# Mutating a minibinder against a Paenibacillus STAS/SEC14 protein

The starting design was a 65-residue minibinder that laid two helices against a STAS/SEC14 domain-containing protein from Paenibacillus. All structures and binding outcomes here were computed, not measured.

Target sequence: MMTTFFTTDSATVSWNEKAKAVHVEFNTFVHSNELREICDKAMELQQQKGAQRMISDNRKLTVISQEDQEWISTVHNQRIQDSGIKFVAIVLPEKTIGKISMKRVVASSVAFDDIKTAFESFDTVEGAEEWLNS

Starting binder: NIVTKKEVDDLPLQLKFMKDELKTEGAELGAAGELDDPEFQNALREYKEDIKEYKRVLAEYEAQQ

Computed backbone of the complex, before any changes:
């Protein structure tokens, strides 16, 4: 069961009760300040729930700008680690160029020394949920 | 079929970001002698189709004005 916390035409942030995860779903291309607002709302829900798990459903993202890739892999991922999140499940974009962008973000994120958050990529939300519940 | 202003405004940015990503990926694959990589070639094909789609969407938006 999903409980909506924040929603726009571009994205929905929900509590995923099945996976006990902050669940972010992007419905279209986002970038810059809009992306940051959605990520900020995800962290607001994380703090409210004390969540240790996150699902990012990026199937509808077309591409991630290189500026945004850098912000995600540095500023946002540091915030994720500091929050107590231990597992981030990434559902990959459907478009090939989006997959390339997201794989670069993930590679950059896991390259940091002393990283404690596990990142894993999936083609489906169901696979992500199974991984989190394993 | 209503095309929104956000969709029209976002299309040039998406194409720019796709081009930037393809340039970076192409440079890395080229240095490794791997430009025939299927994923990269598929992304190039996607990009060419997206340019055509952008022109169609822009024309449709302008016709609605």
């Amino acid at each position: 069961m999903m409980t909506t916390f924040f929603t726009t035409d571009s994205a929905t942030v929900s509590w995923n009760e099945k996976a006990k995860a902050v669940h972010v779903e992007f419905n279209t291309f986002v970038h810059s300040n809009e992306l940051r607002e959605i990520c900020d709302k995800a962290m607001e829900l994380q703090q409210q729930k004390g969540a240790q798990r996150m699902i990012s459903d990026n199937r509808k993202l077309t591409v991630i700008s290189q500026e945004d890739q850098e912000w995600i892999s540095t500023v946002h991922n540091q915030r994720i680690q500091d929050s107590g999140i231990k597992f981030v499940a990434i559902v990959l974009p459907e478009k090939t160029i989006g997959k390339i962008s997201m794989k670069r973000v993930v590679a950059s994120s896991v390259a940091f020394d002393d990283i404690k958050t596990a990142f894993e990529s999936f083609d489906t939300v169901e696979g992500a949920e199974e991984w989190l519940n394993s | 079929n209503i095309v929104t202003k956000k969709e029209v405004d976002d299309l040039p940015l998406q194409l720019k970001f796709m081009k930037d990503e393809l340039k970076t990926e192409g440079a890395e694959l080229g240095a490794a002698g791997e430009l025939d990589d299927p994923e990269f070639q598929n992304a190039l094909r996607e990009y060419k189709e997206d340019i055509k789609e952008y022109k169609r969407v822009l024309a449709e938006y302008e016709a609605q004005q």

The binder's first helix crossed target loops bearing F29, H31, T62 and V63, then reached a target helix carrying I97 and I100. Its second helix met the beginning of that target helix, around T96. Acidic binder residues paired with the target's K95, K103 and R104.

Each candidate was made from the incumbent, the best design so far. Mutations always refer to binder residues.

## Candidate 1

D20S changed an aspartate with a backbone hydrogen bond to target Q66, and E25W a glutamate that met I100 and paired with R104. The candidate scored level with the incumbent, which stayed. W25 lay against target T96 and I100 while binder E39 lost its packing there, so gains and losses may have cancelled.

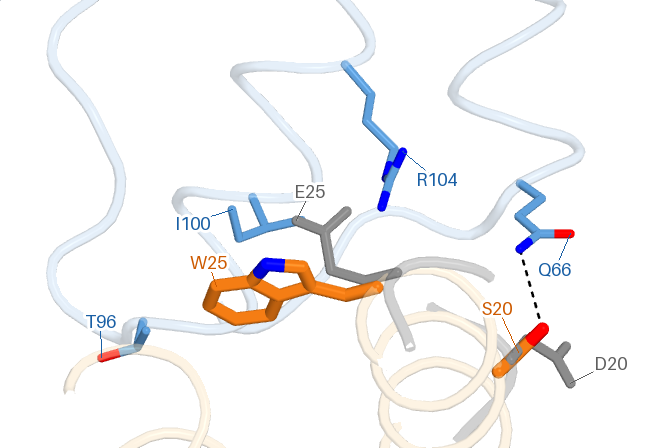
D20S and E25W (old side chains gray, new orange) with target Q66, T96, I100 and R104 (blue). These views use one predicted model apiece and draw its polar contacts as dashes; the description keeps to bonds found in a majority of the models.

## Candidate 2

F17Y altered the ring lying against target F29, H31, V63 and S65; M18K replaced a methionine touching V63 and I97. The pair was predicted to improve binding and was carried forward. Y17 kept the same neighbours, while K18 added target T62. Lysine plausibly preserved methionine's hydrocarbon packing while offering a polar tip, although neither mutation was tested alone.

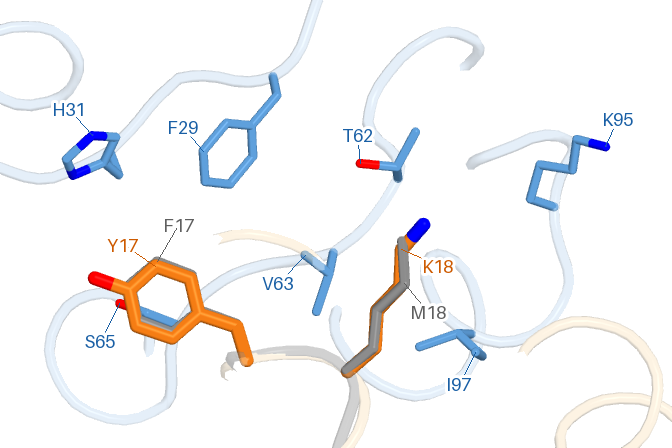
F17Y and M18K with target F29, H31, T62, V63, S65 and I97.

## Candidate 3

E21A removed a glutamate that bonded to target Q69, S101 and R104; E46S removed one hydrogen-bonded to the backbone of T96 and I97. This was a poorer predicted binder. A21 only grazed the target, and S46 made no lasting contact. A carboxylate suits the exposed backbone amides where a helix begins, so losing E46 may have contributed.

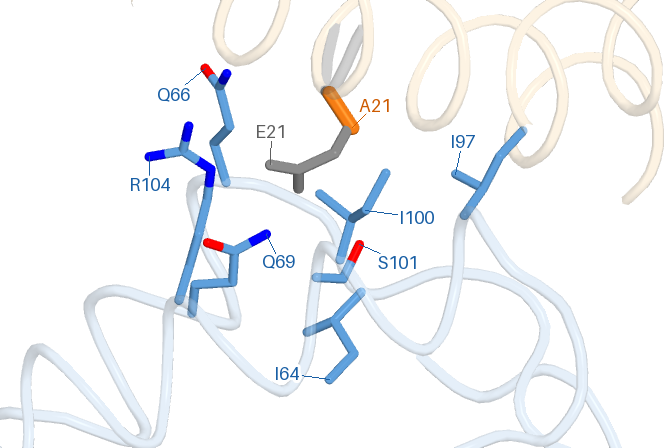
E21A with target Q69, I97, I100, S101 and R104.

## Candidate 4

E21V replaced the same well-connected glutamate, and A43G trimmed an alanine resting on target T96. The candidate scored above the incumbent and succeeded it. V21 brushed target V63, I97, I100 and their neighbours; G43 skimmed T96 and I97. These light contacts did not explain the gain, though valine may have avoided the cost of burying a charge beside isoleucines.

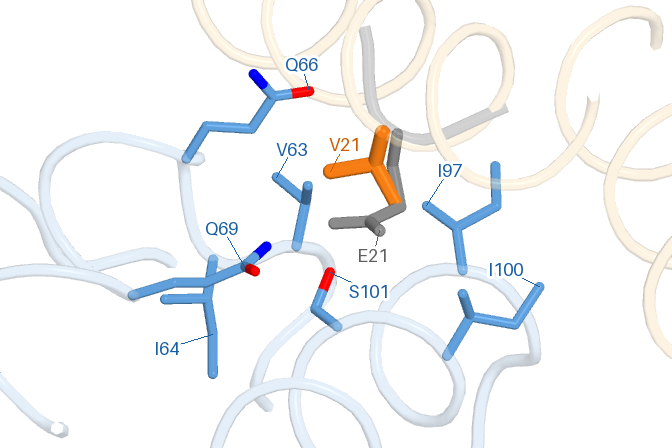
E21V with target V63, I64, Q66, I97 and I100.

## Candidate 5

On the second helix, N42Q lengthened an asparagine hydrogen-bonded to target T96, and Y47F changed a tyrosine grazing I97. Predicted binding hardly moved, and neither was kept. Q42 retained packing without the hydrogen bond, while F47 settled against I97, perhaps an even trade.

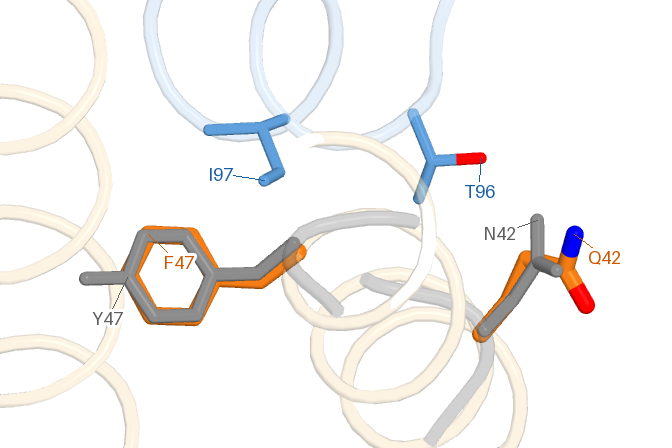
N42Q and Y47F with target T96 and I97.

## Candidate 6

L22F enlarged a leucine lying on target I97, and E46R reversed the charge facing the T96 and I97 backbone. Together they were predicted to weaken binding greatly. F22 reached I100 as well, but R46 merely brushed target K95. Arginine cannot accept those backbone hydrogen bonds and was probably repelled by the lysine; the bulkier ring may also have mattered.

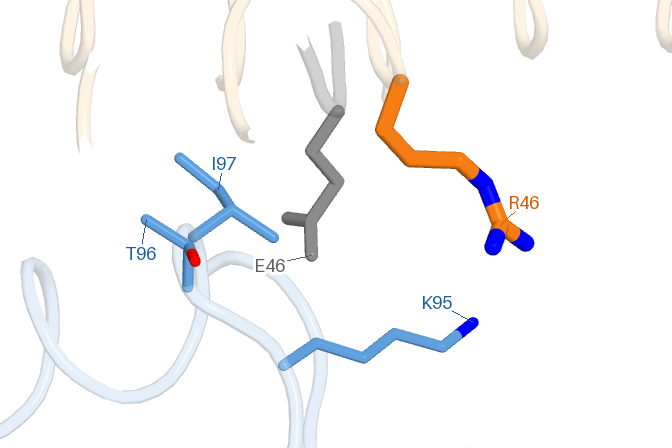
E46R with target K95, T96 and I97.

## Candidate 7

A32L, at a position without persistent target contact, accompanied N42Q, at the asparagine bonded to target T96. The result scored alongside the incumbent without replacing it. L32 stayed off the interface and Q42 again lost the hydrogen bond, suggesting that bond was worth little.

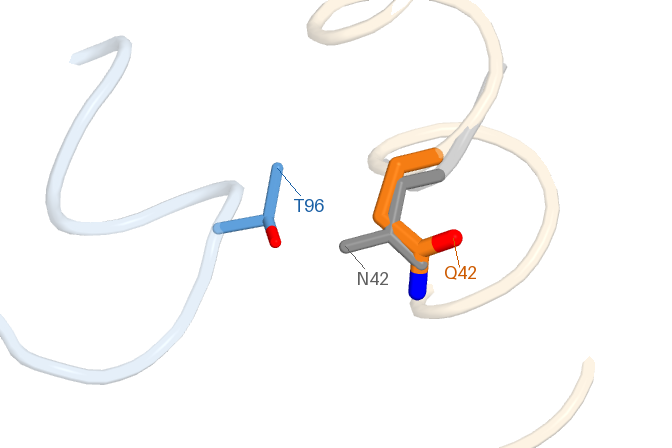
N42Q with target T96.

## Candidate 8

T24A removed a hydroxyl bonded to target Q66, again with N42Q opposite T96. This was a comparable predicted binder, so the incumbent stood. A24 only skimmed Q66 and R104, and Q42 simply rested on T96. Both hydrogen bonds seemed dispensable, perhaps because water could replace them.

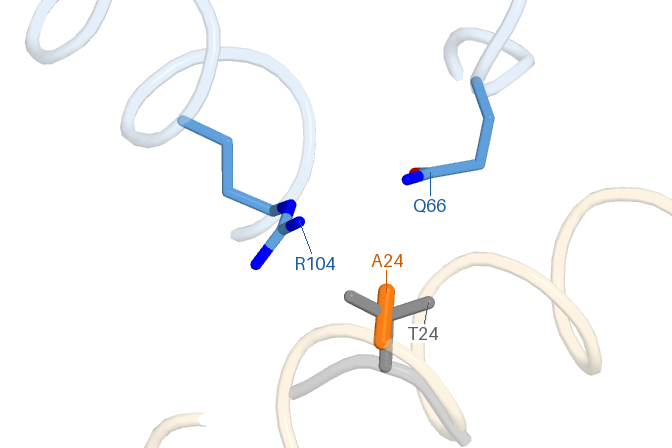
T24A with target Q66 and R104.

## Candidate 9

D10S shortened an aspartate lying against target F29, and V57A trimmed a valine outside the interface. Predicted binding was essentially unchanged, and neither was adopted. S10 touched F29 only faintly and A57 remained uninvolved, so the aspartate's packing probably added little.

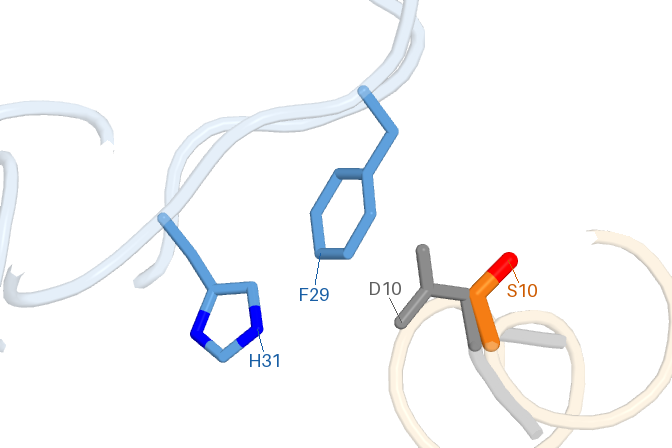
D10S with target F29 and H31.

## Candidate 10

Q14P replaced a glutamine that lay on target F29 and hydrogen-bonded to T62; E46S shortened the glutamate at the T96 and I97 backbone. The candidate scored far below the incumbent and could not be placed reliably on the target. Proline likely disturbed the first helix while serine removed the second helix's anchor.

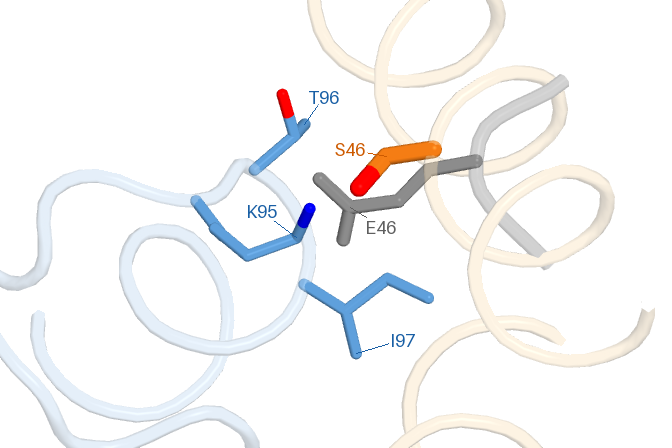
E46S, overlaid on the incumbent's pose, with target K95, T96 and I97.

## Candidate 11

Y17T removed the ring spanning target F29, H31, V63 and S65, and E28Q neutralized a salt-bridge partner of R104. The pair left predicted binding about the same and was not kept. T17 retained V63 and S65, and Q28 hydrogen-bonded to R104. New contacts, including binder K6 with target E34 and binder D10 with target H31, may have compensated.

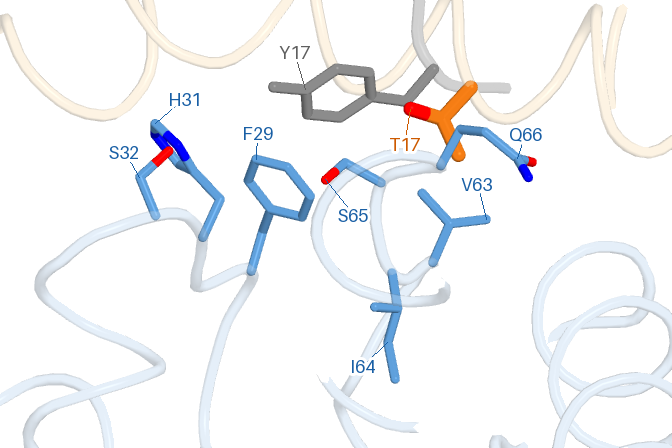
Y17T with target F29, H31, V63 and S65.

## Candidate 12

Y17F and G43A restored starting residues, at the ring against the target loops and the glycine skimming target T96 and I97. The candidate roughly matched the incumbent, which remained. F17 kept the ring's contacts, and A43 rested on T96. By inference, the earlier gains owed more to M18K and E21V.

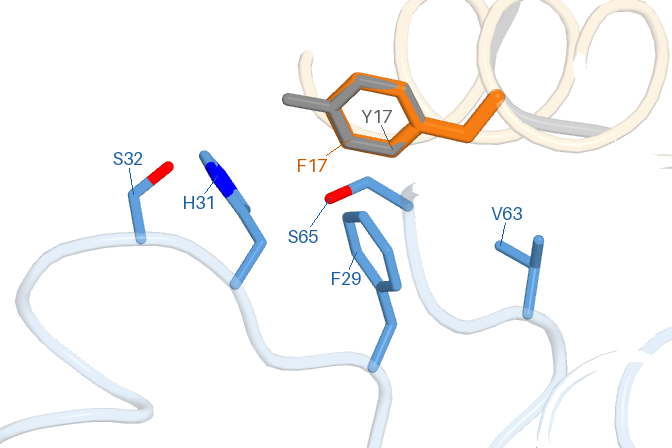
Y17F with target F29, H31, V63 and S65.

## Candidate 13

D10L and D20F replaced aspartates that respectively lay against target F29 and grazed Q66. They were predicted to impair binding severely. No dependable pose emerged, so contacts could not explain the loss. Exchanging two charges for hydrophobic groups may have favored competing orientations.

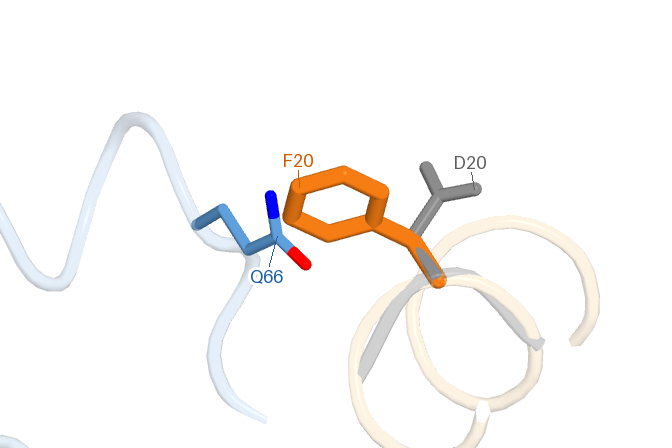
D20F, overlaid on the incumbent's pose, with target Q66.

## Candidate 14

D10N and D20Q turned the same aspartates, beside target F29 and Q66, into amides. Predicted binding held steady, leaving the incumbent in place. Both contacts persisted, suggesting that polarity mattered more than charge at one or both sites.

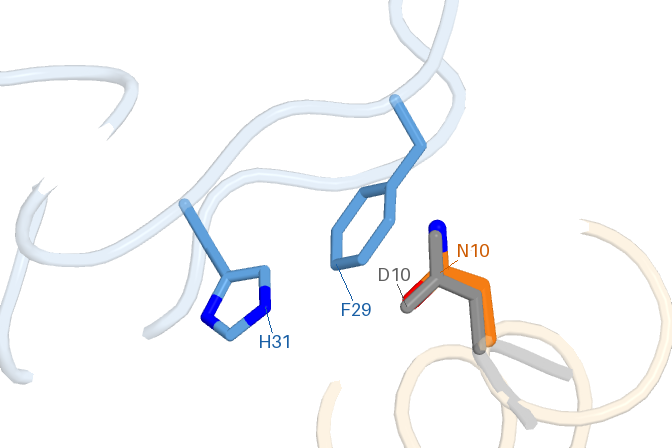
D10N with target F29 and H31.

## Candidate 15

T24D and N42R changed the residues hydrogen-bonded to target Q66 and T96, respectively. The candidate scored on a par with the incumbent and was set aside. D24 kept its bond and packed against Q66, whereas R42 scarcely met T96. Position 42 again appeared permissive.

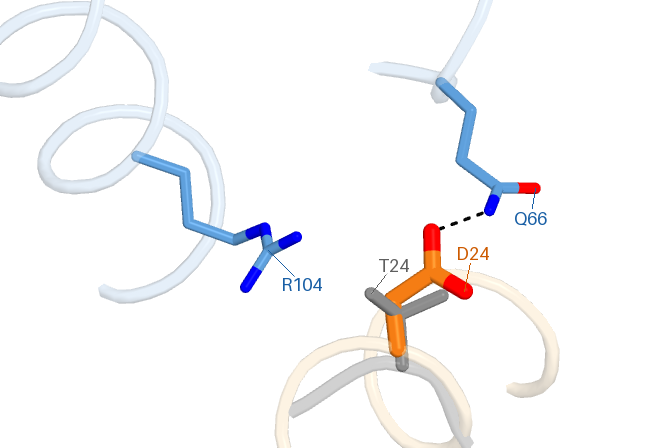
T24D with target Q66 and R104.

## Candidate 16

K6L replaced a lysine with no stable contact in the incumbent; E25Q neutralized the glutamate on target I100 and R104. Little change in binding was predicted, and the incumbent stayed. L6 made no lasting contact, while Q25 still met I100 and hydrogen-bonded to R104, apparently an adequate substitute for the salt bridge.

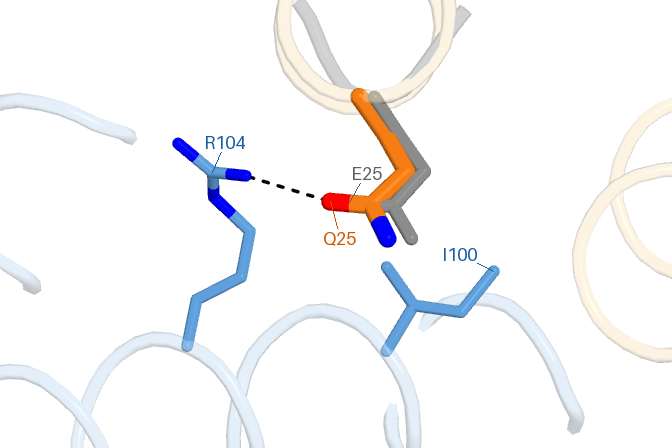
E25Q with target I100 and R104.

## Candidate 17

L22E put a charge where leucine met target I97, and E28M replaced a glutamate paired with R104. These mutations were predicted to diminish binding. E22 still lay against I97, while M28 lost contact. Because neutralizing position 28 had been tolerated, a carboxylate against isoleucine seemed the likelier cause, though methionine also lacked glutamine's hydrogen bond.

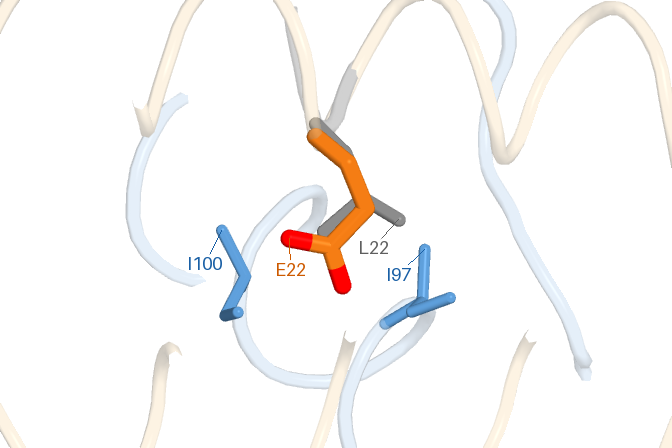
L22E with target I97 and I100.

## Candidate 18

K18R changed the lysine lying across target T62, V63 and I97, and F40E a phenylalanine just brushing I100. This was a much poorer predicted binder, with no reliable placement. Glutamate may have disrupted packing between the binder's own helices, or arginine's broader head may have fitted badly.

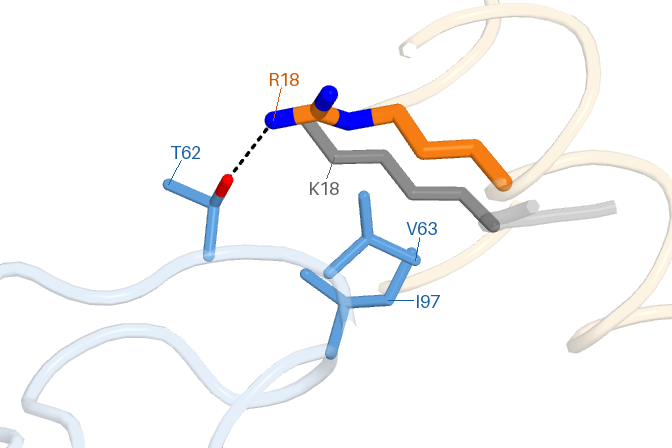
K18R, overlaid on the incumbent's pose, with target T62, V63 and I97.

## Candidate 19

Q14N shortened the glutamine reaching target F29 and T62; E39K reversed the charge of a residue that touched I100 and paired with K103. The candidate scored far below the incumbent, and its pose was uncertain. Asparagine may have fallen short of T62, and lysine may have repelled K103; their effects were not separated.

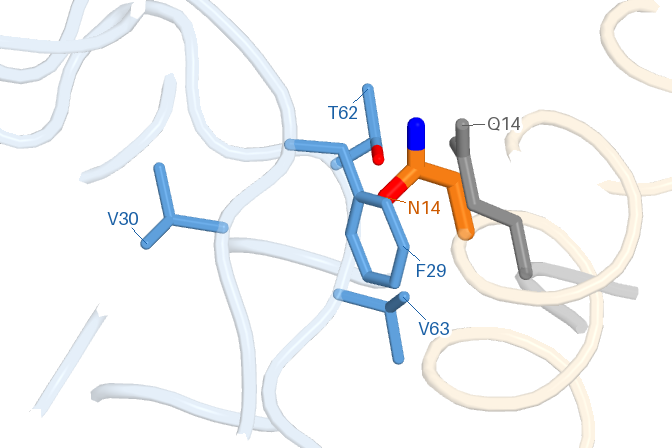
Q14N, overlaid on the incumbent's pose, with target F29, V30, T62 and V63.

## The final design and what the target wanted

The best design was candidate 4, which carried F17Y, M18K, E21V and A43G. It scored above the start and had a confidently modelled interface.

Final binder: NIVTKKEVDDLPLQLKYKKDVLKTEGAELGAAGELDDPEFQNGLREYKEDIKEYKRVLAEYEAQQ

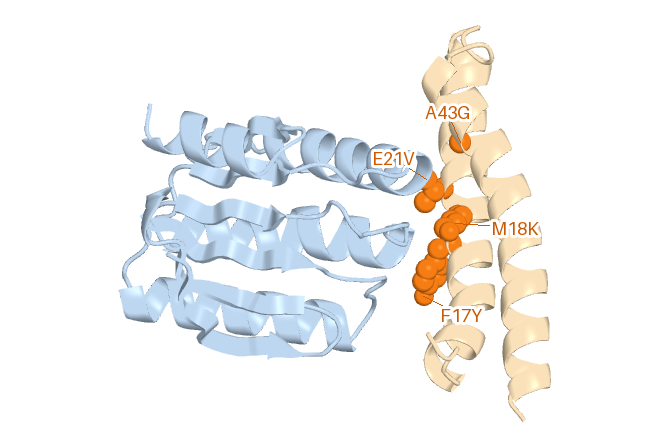
The final complex, with the target pale blue, the binder pale orange and side chains differing from the start as orange spheres.

On the binder's first helix, the predictions favored glutamine at 14 to reach target T62, lysine at 18 across T62, V63 and I97, and compact hydrophobic residues at 21 and 22 near I97. Either tyrosine or phenylalanine at 17 covered the target loops, although threonine was tolerated. On the second helix, they favored glutamate at 46 for the target's T96 and I97 backbone and, less certainly, at 39 opposite K103. Binder positions 24, 25 and 42 were forgiving, and 28 accepted an amide.

The predictions disfavored every candidate that replaced E46, as well as those with proline or asparagine at 14, phenylalanine or glutamate at 22, lysine at 39, K18R with F40E, or hydrophobic residues at both 10 and 20. Because mutations came in pairs, each single-position preference remained an inference.